Mutational analysis of a minibinder against YbeY

The target was YbeY from Eubacteriales, an endoribonuclease of a family involved in ribosomal RNA maturation. Its site spanned several strands, the adjoining loops and flanking helices, mixing charged and aromatic side chains. All structures and binding effects described here were computed, and none was measured.

Target sequence: MLEIYNADKESEKLIKKVYKAALKYFSQKDIFEVEIEIVDKDEIQSINKEARGVDAVTDVLSFPNLEIRKNLPVKKSDFPLDVDPDSGKLLLGETVMCMDKILEQSEEFGTTPEREAGYLFLHSLLHLFGYDHMEDDEKAEMREKEEEILKTIGLSR

Starting sequence of the 92-residue binder: SEVEEEREERRRFRRLGVYDSAESRVDRAVDIILYGLERKGLRETERLFRAYPRLFARYFGIEDDDEAAEELVDYLFRQAREYAERRGIRIR

Predicted structure:
Amino acid sequence: MLEIYNADKESEKLIKKVYKAALKYFSQKDIFEVEIEIVDKDEIQSINKEARGVDAVTDVLSFPNLEIRKNLPVKKSDFPLDVDPDSGKLLLGETVMCMDKILEQSEEFGTTPEREAGYLFLHSLLHLFGYDHMEDDEKAEMREKEEEILKTIGLSR
Amino acid sequence: SEVEEEREERRRFRRLGVYDSAESRVDRAVDIILYGLERKGLRETERLFRAYPRLFARYFGIEDDDEAAEELVDYLFRQAREYAERRGIRIR
Repeated sequence: MLEIYNADKESEKLIKKVYKAALKYFSQKDIFEVEIEIVDKDEIQSINKEARGVDAVTDVLSFPNLEIRKNLPVKKSDFPLDVDPDSGKLLLGETVMCMDKILEQSEEFGTTPEREAGYLFLHSLLHLFGYDHMEDDEKAEMREKEEEILKTIGLSR
Repeated sequence: SEVEEEREERRRFRRLGVYDSAESRVDRAVDIILYGLERKGLRETERLFRAYPRLFARYFGIEDDDEAAEELVDYLFRQAREYAERRGIRIR
């Protein structure tokens, strides 16, 4: 379940589309709570400084909450101590996005805003799922997964 | 206020620290180059990023060294082209 804050209709639609495509790709049931907040440049700079000690604007910050140590799909029974008693769901984490920075970057790099935002949110989401890999072979697999997912919703390269 | 309560609740979710997508800057830069290679071809993509090597250098926080900026672009193009070859991606 996505809880999306401060997004216009286009951004909300994009985020929902990417989320659903990722769950479908992994055959993953939506057993999660995920928070997505759209903020301006000043706010993400302030959050970045507070969270990382870096006083700079960035495009996306990810705050994982659930420690996933195996590939999707996963079940609630895999995390018996992490189910939120109020919602009955797993608190996956939070993504904070600065759409103004993302739009600026898409223009600078010659990509499209929709592709850039979709890629960045998907990348954040895979990190929240624990697919953050540091080796070159694993990084190549991540790019392949991300591109395959984005292709299913018309956002391929 | 409602906004303050929501912000306090969100801070509870930040148990495992924070990840900045910019910490995967090589991955993003490679994807950006691949986007250009697939859509605009090698010549046009190189013209853009080699004429303005400080775009990636600024993104990586090394914009004050022109030689390092050009070396970064070379490195990123090698990574993108190696990935494209390995995956069978056609470059125009």

Each mutant was compared with the parent sequence, the best design up to that point. Mutated positions always refer to the binder.

Mutating L to Y at position 34 was predicted to impair binding severely. The leucine, in the binder's second helix, had rested against target R157, whereas the mutant could not be placed reliably. A bulky aromatic ring may have fitted poorly there.

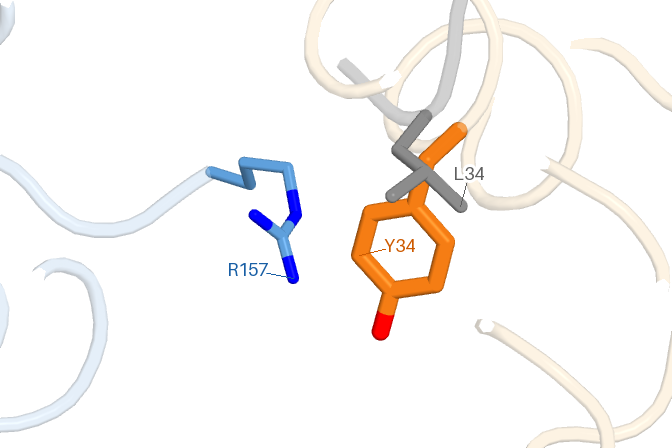
L to Y at position 34, overlaid on the parent's pose near target R157, with the old side chain gray, the new one orange and target residues blue. Only one of the repeated predictions is pictured each time, with dashes for its possible hydrogen bonds; the text counts only contacts that most of the models share.

F to H at position 13, in the first helix, was predicted to be neutral. Phenylalanine had contacted target E35 and L91, while histidine only grazed target N65, suggesting that those contacts contributed little. The parent sequence was kept.

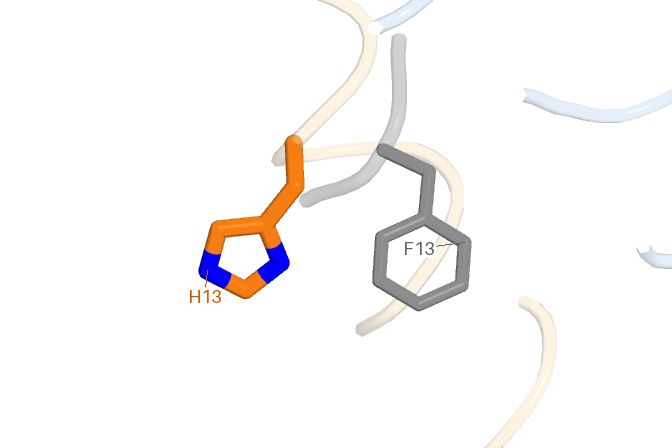
F to H at position 13, with the old binder overlaid on the new pose.

A mutant combining E to H at position 6, D to L at 20, R to Q at 28 and L to K at 55 was far less likely to bind, by the model. No dependable pose emerged. Binder D20 and R28 had formed salt bridges with target R52 and E116, respectively, which uncharged replacements could not supply, but no single mutation could be blamed.

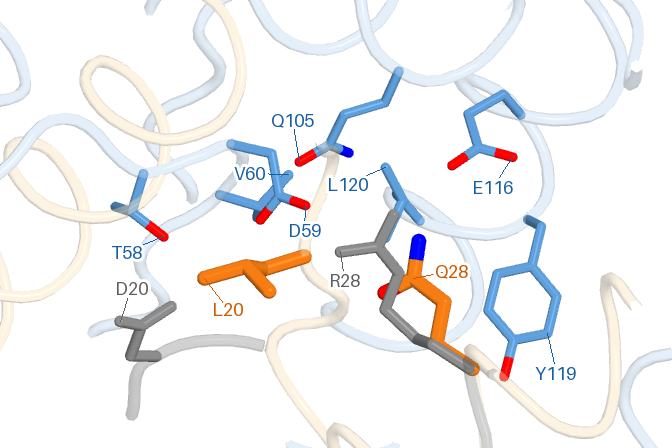
D to L at position 20 and R to Q at 28, overlaid on the parent's pose near target T58, D59, E116 and Y119.

Together, D to S at position 20, E to D at 23 and V to L at 26 were predicted to improve binding. Loop positions 20 and 23 both lost salt bridges to target R52, although serine still touched it, and position 26 made no lasting contact before or after. Serine removed a negative charge beside target D59, and binder Y19 gained a hydrogen bond to target D132; either may have outweighed the losses. This became the parent sequence.

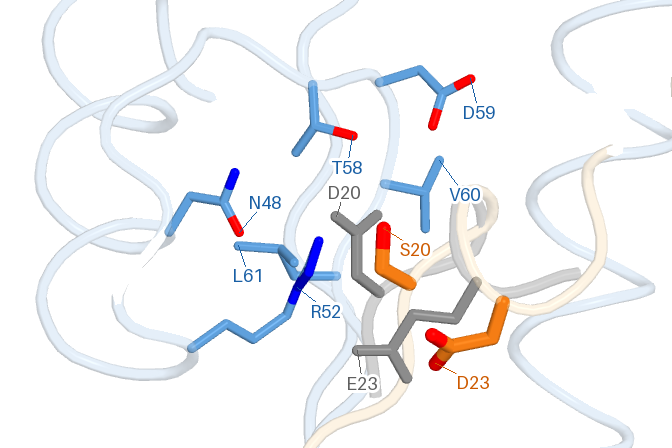
D to S at position 20 and E to D at 23, near target R52, T58, D59 and L61.

G to N at position 36 was expected to help. Glycine had offered no stable contact from the second helix, whereas the asparagine amide hydrogen-bonded to the backbone of target F109, plausibly securing the helix there. The mutation was carried forward.

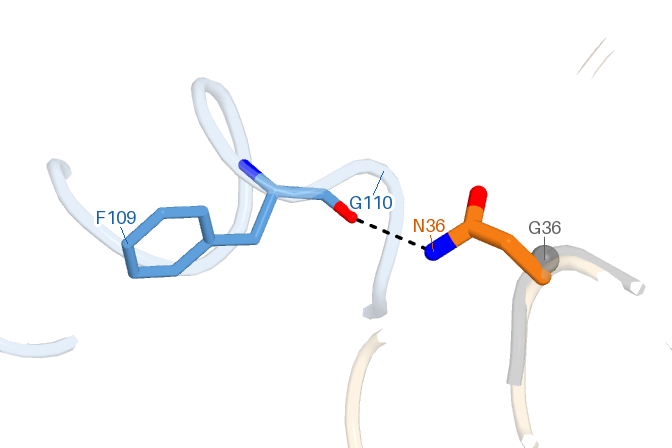
G to N at position 36, beside target F109 and G110.

Combining R to N at position 28, D to E at 31 and I to A at 32 was predicted to leave binding essentially unchanged. In a shifted pose, position 28 lost its salt bridge to target E116, while glutamate 31 kept those to target R115 and R157 and added R143. Alanine still touched target F109. Gains and losses may have cancelled, and the parent sequence stayed.

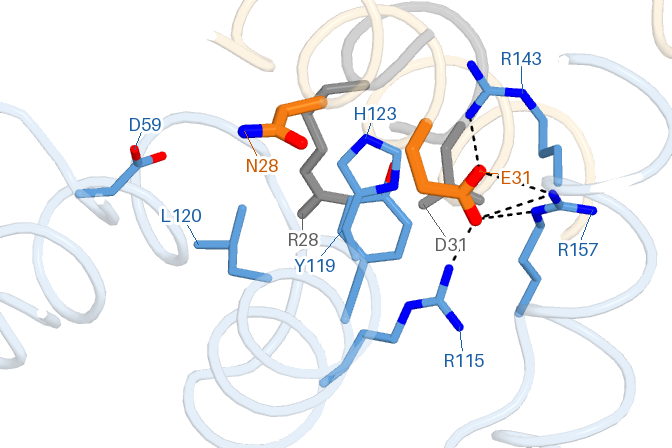
D to E at position 31 and R to N at 28, near target R115, Y119, R143 and R157.

V to I at position 18, S to Q at 20 and L to F at 34 were jointly predicted to be strongly deleterious. The model found no convincing placement. Valine had nestled against target A51, R52 and F63, and serine had hydrogen-bonded to R52. Every replacement was larger, so crowding was plausible, and the ring at 34 echoed the earlier tyrosine.

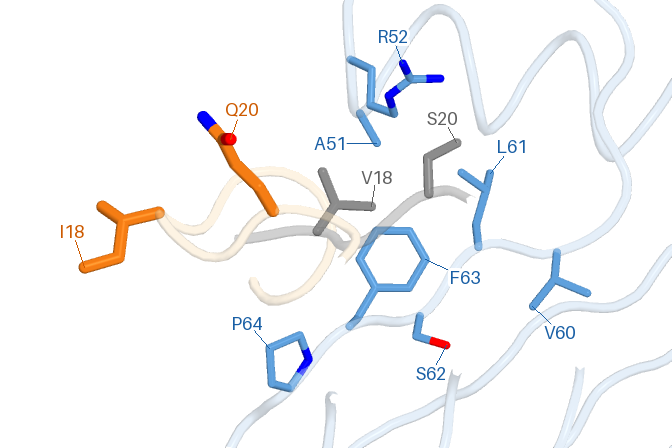
V to I at position 18 and S to Q at 20, overlaid on the parent's pose near target A51, R52 and F63.

The mutant with R to E at position 14, L to F at 16, Y to E at 19 and R to E at 87 was predicted to diminish binding sharply. The pose moved, and loop positions 16 and 19 lost their backbone hydrogen bonds to target P64 and S62. The charge reversals broke salt bridges with target E94 and E144, leaving binder E87 facing a like charge. New pairings of binder E14 with target K139 and binder E19 with target R52 apparently did not compensate.

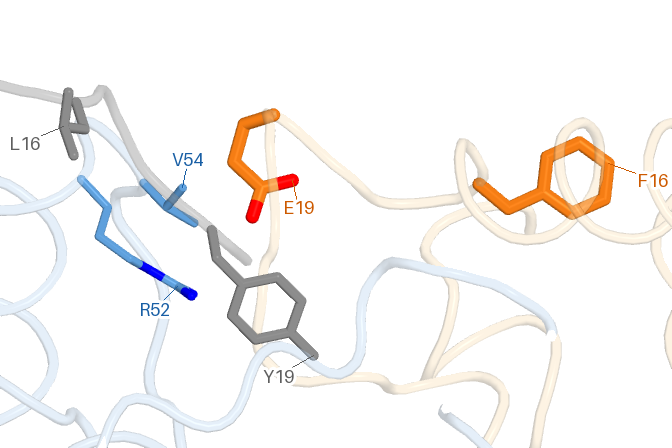
Y to E at position 19 and L to F at 16, with the old binder overlaid on the new pose near target R52 and V54.

E to L at position 6, L to G at 16, R to K at 39 and R to H at 87 were together expected to hurt greatly. Position 6 remained out of contact, and glycine, perhaps too flexible, lost the leucine's hold on target P64 and N65. Lysine lost the arginine's hydrogen bonds to the backbone of target S156 and R157, and histidine reduced the salt bridge with target E144 to a hydrogen bond.

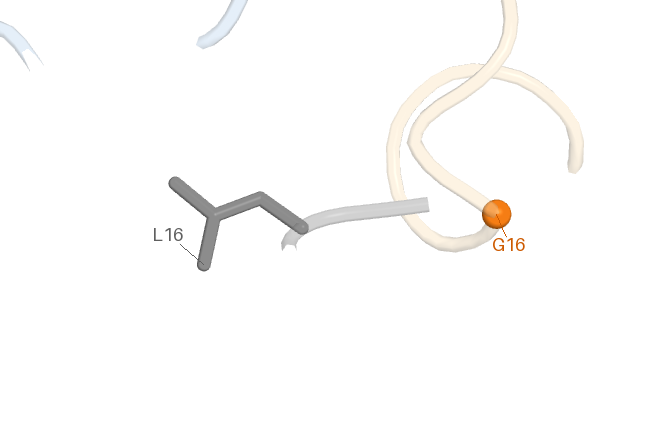
L to G at position 16, with the old binder overlaid on the new pose.

With F to Q at position 13, S to F at 24, L to Y at 48 and Y to F at 59, the design was more likely to bind, by the model. Position 24 traded a hydrogen bond to target H123 for broader contact with Y119, L120 and H123, a surface suited to an aromatic ring. Tyrosine 48 hydrogen-bonded to the backbone of target E108, which leucine had only brushed. Position 59 stayed against target F109, and position 13 let go of target L91. Credit could not be divided, and all four mutations entered the parent sequence.

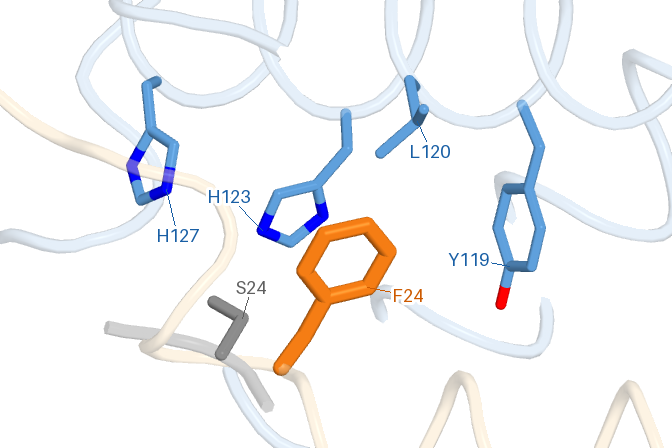
S to F at position 24, among target Y119, L120, H123 and H127.

R to H at position 58, in the fourth helix, was predicted to be neutral and was not adopted. Histidine lost the salt bridge to target E108, implying that this pairing was dispensable.

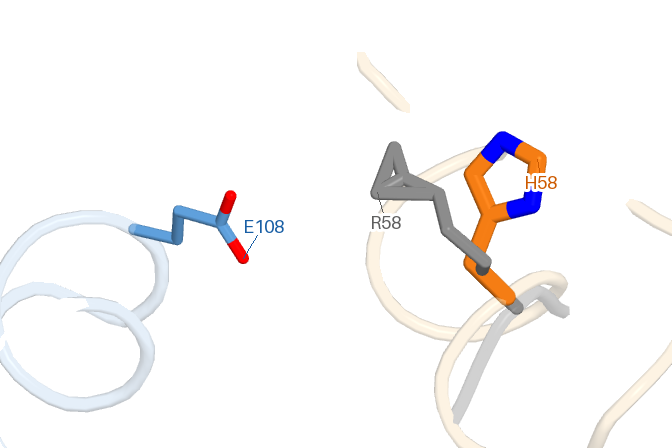
R to H at position 58, near target E108.

Introducing R to Q at position 11, L to V at 16, S to E at 20 and D to N at 31 was predicted to impair binding. Position 11 lost salt bridges to target E37 and E94, and position 31 exchanged those to target R115 and R157 for hydrogen bonds to Y119 and R157. Valine preserved most of the leucine's contacts. Glutamate 20 paired with target R52 but returned a negative charge beside D59, so the overall charge match probably suffered.

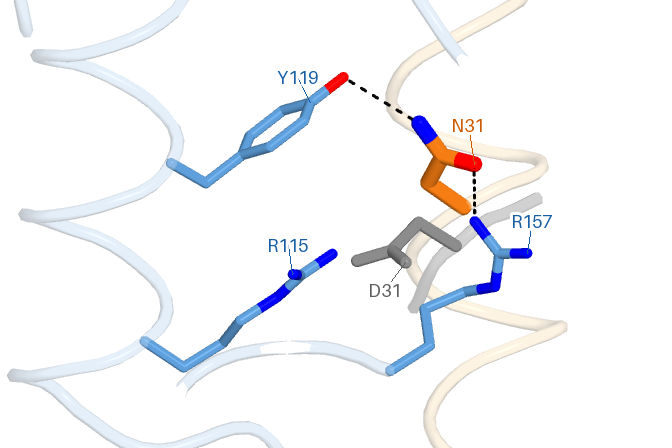
D to N at position 31, near target R115, Y119 and R157.

R to W at position 14, S to L at 21, D to R at 27 and L to F at 55 were collectively predicted to be highly deleterious. The pose became uncertain. Serine had hydrogen-bonded to target D59, which leucine's side chain could not do, and aspartate had paired with target R143, which arginine might repel. The new rings at 14 and 55 may also have crowded target F63 and E108.

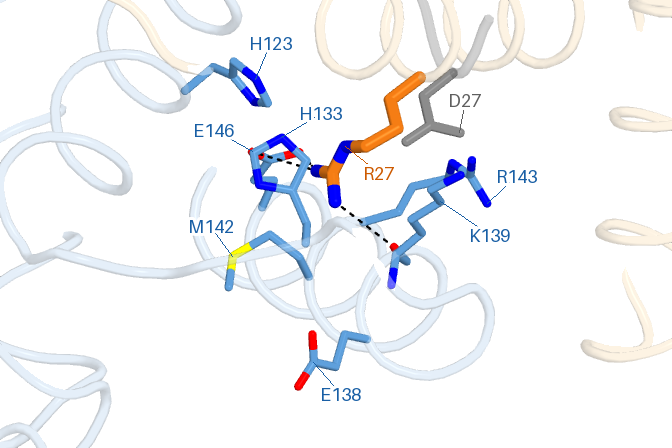
D to R at position 27, near target H123, K139, R143 and E146.

L to E at position 55 was expected to hurt. Both side chains lay against target E108, but glutamate brought a like charge, making repulsion the probable cause.

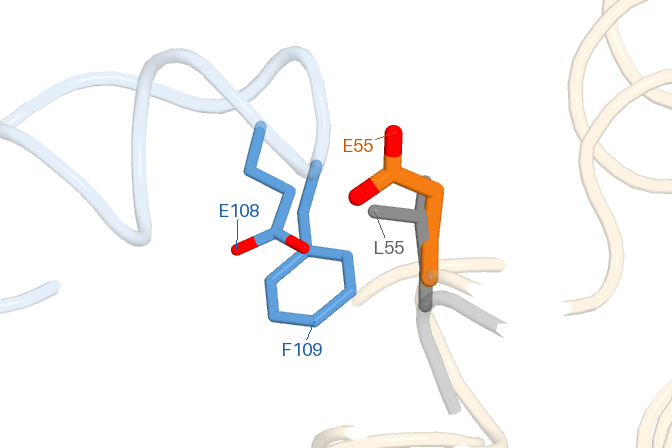
L to E at position 55, beside target E108 and F109.

Y to E at position 83, in the fifth helix, was predicted to diminish binding. Tyrosine had lain along target R143 and E147 and hydrogen-bonded to the latter. Glutamate offered a salt bridge to R143 instead, apparently a poor exchange in so acidic a neighbourhood.

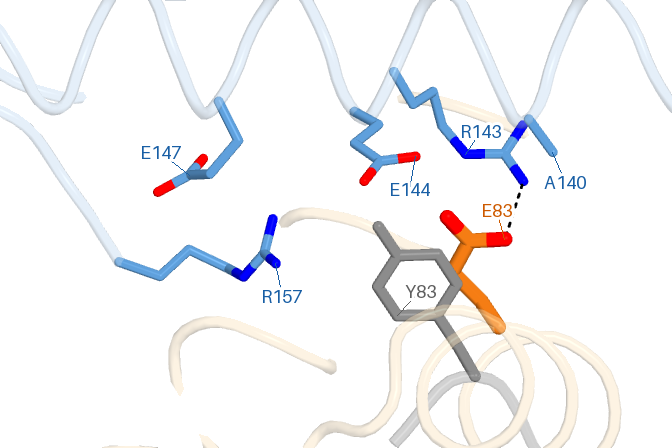
Y to E at position 83, near target R143, E144 and E147.

The best design carried Q13, S20, D23, F24, L26, N36, Y48 and F59. It had a confidently modelled interface and was predicted to be far more likely to bind than the starting design.

Final sequence: SEVEEEREERRRQRRLGVYSSADFRLDRAVDIILYNLERKGLRETERYFRAYPRLFARFFGIEDDDEAAEELVDYLFRQAREYAERRGIRIR

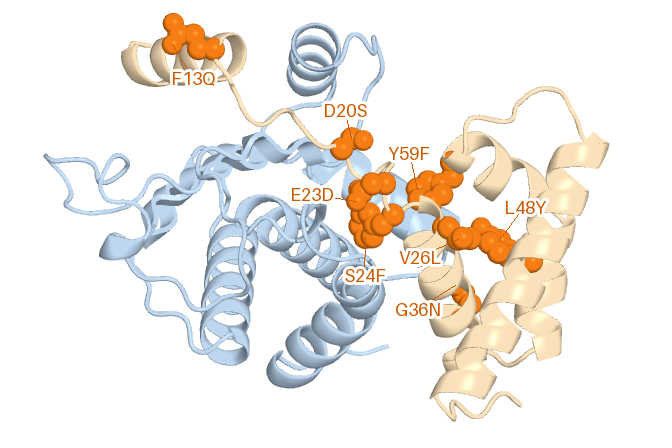
The final complex, with the target pale blue, the binder pale orange and side chains differing from the start as orange spheres.

Overall, the predictions favored a binder loop with L16, V18 and Y19 following the target around S62 to P64, a small uncharged residue at 20, and an aromatic at 24 against target Y119, L120 and H123. They favored acids at 27 and 31 facing target R143, R115 and R157, arginines at 11 and 87 facing acidic patches, and hydrophobic side chains around target F109, with hydrogen-bond donors at 36 and 48 for the nearby backbone. Many of these preferences rested on grouped mutations or unchanged contacts. Single mutations most directly supported asparagine at 36 and argued against tyrosine at 34 and glutamate at 55 or 83.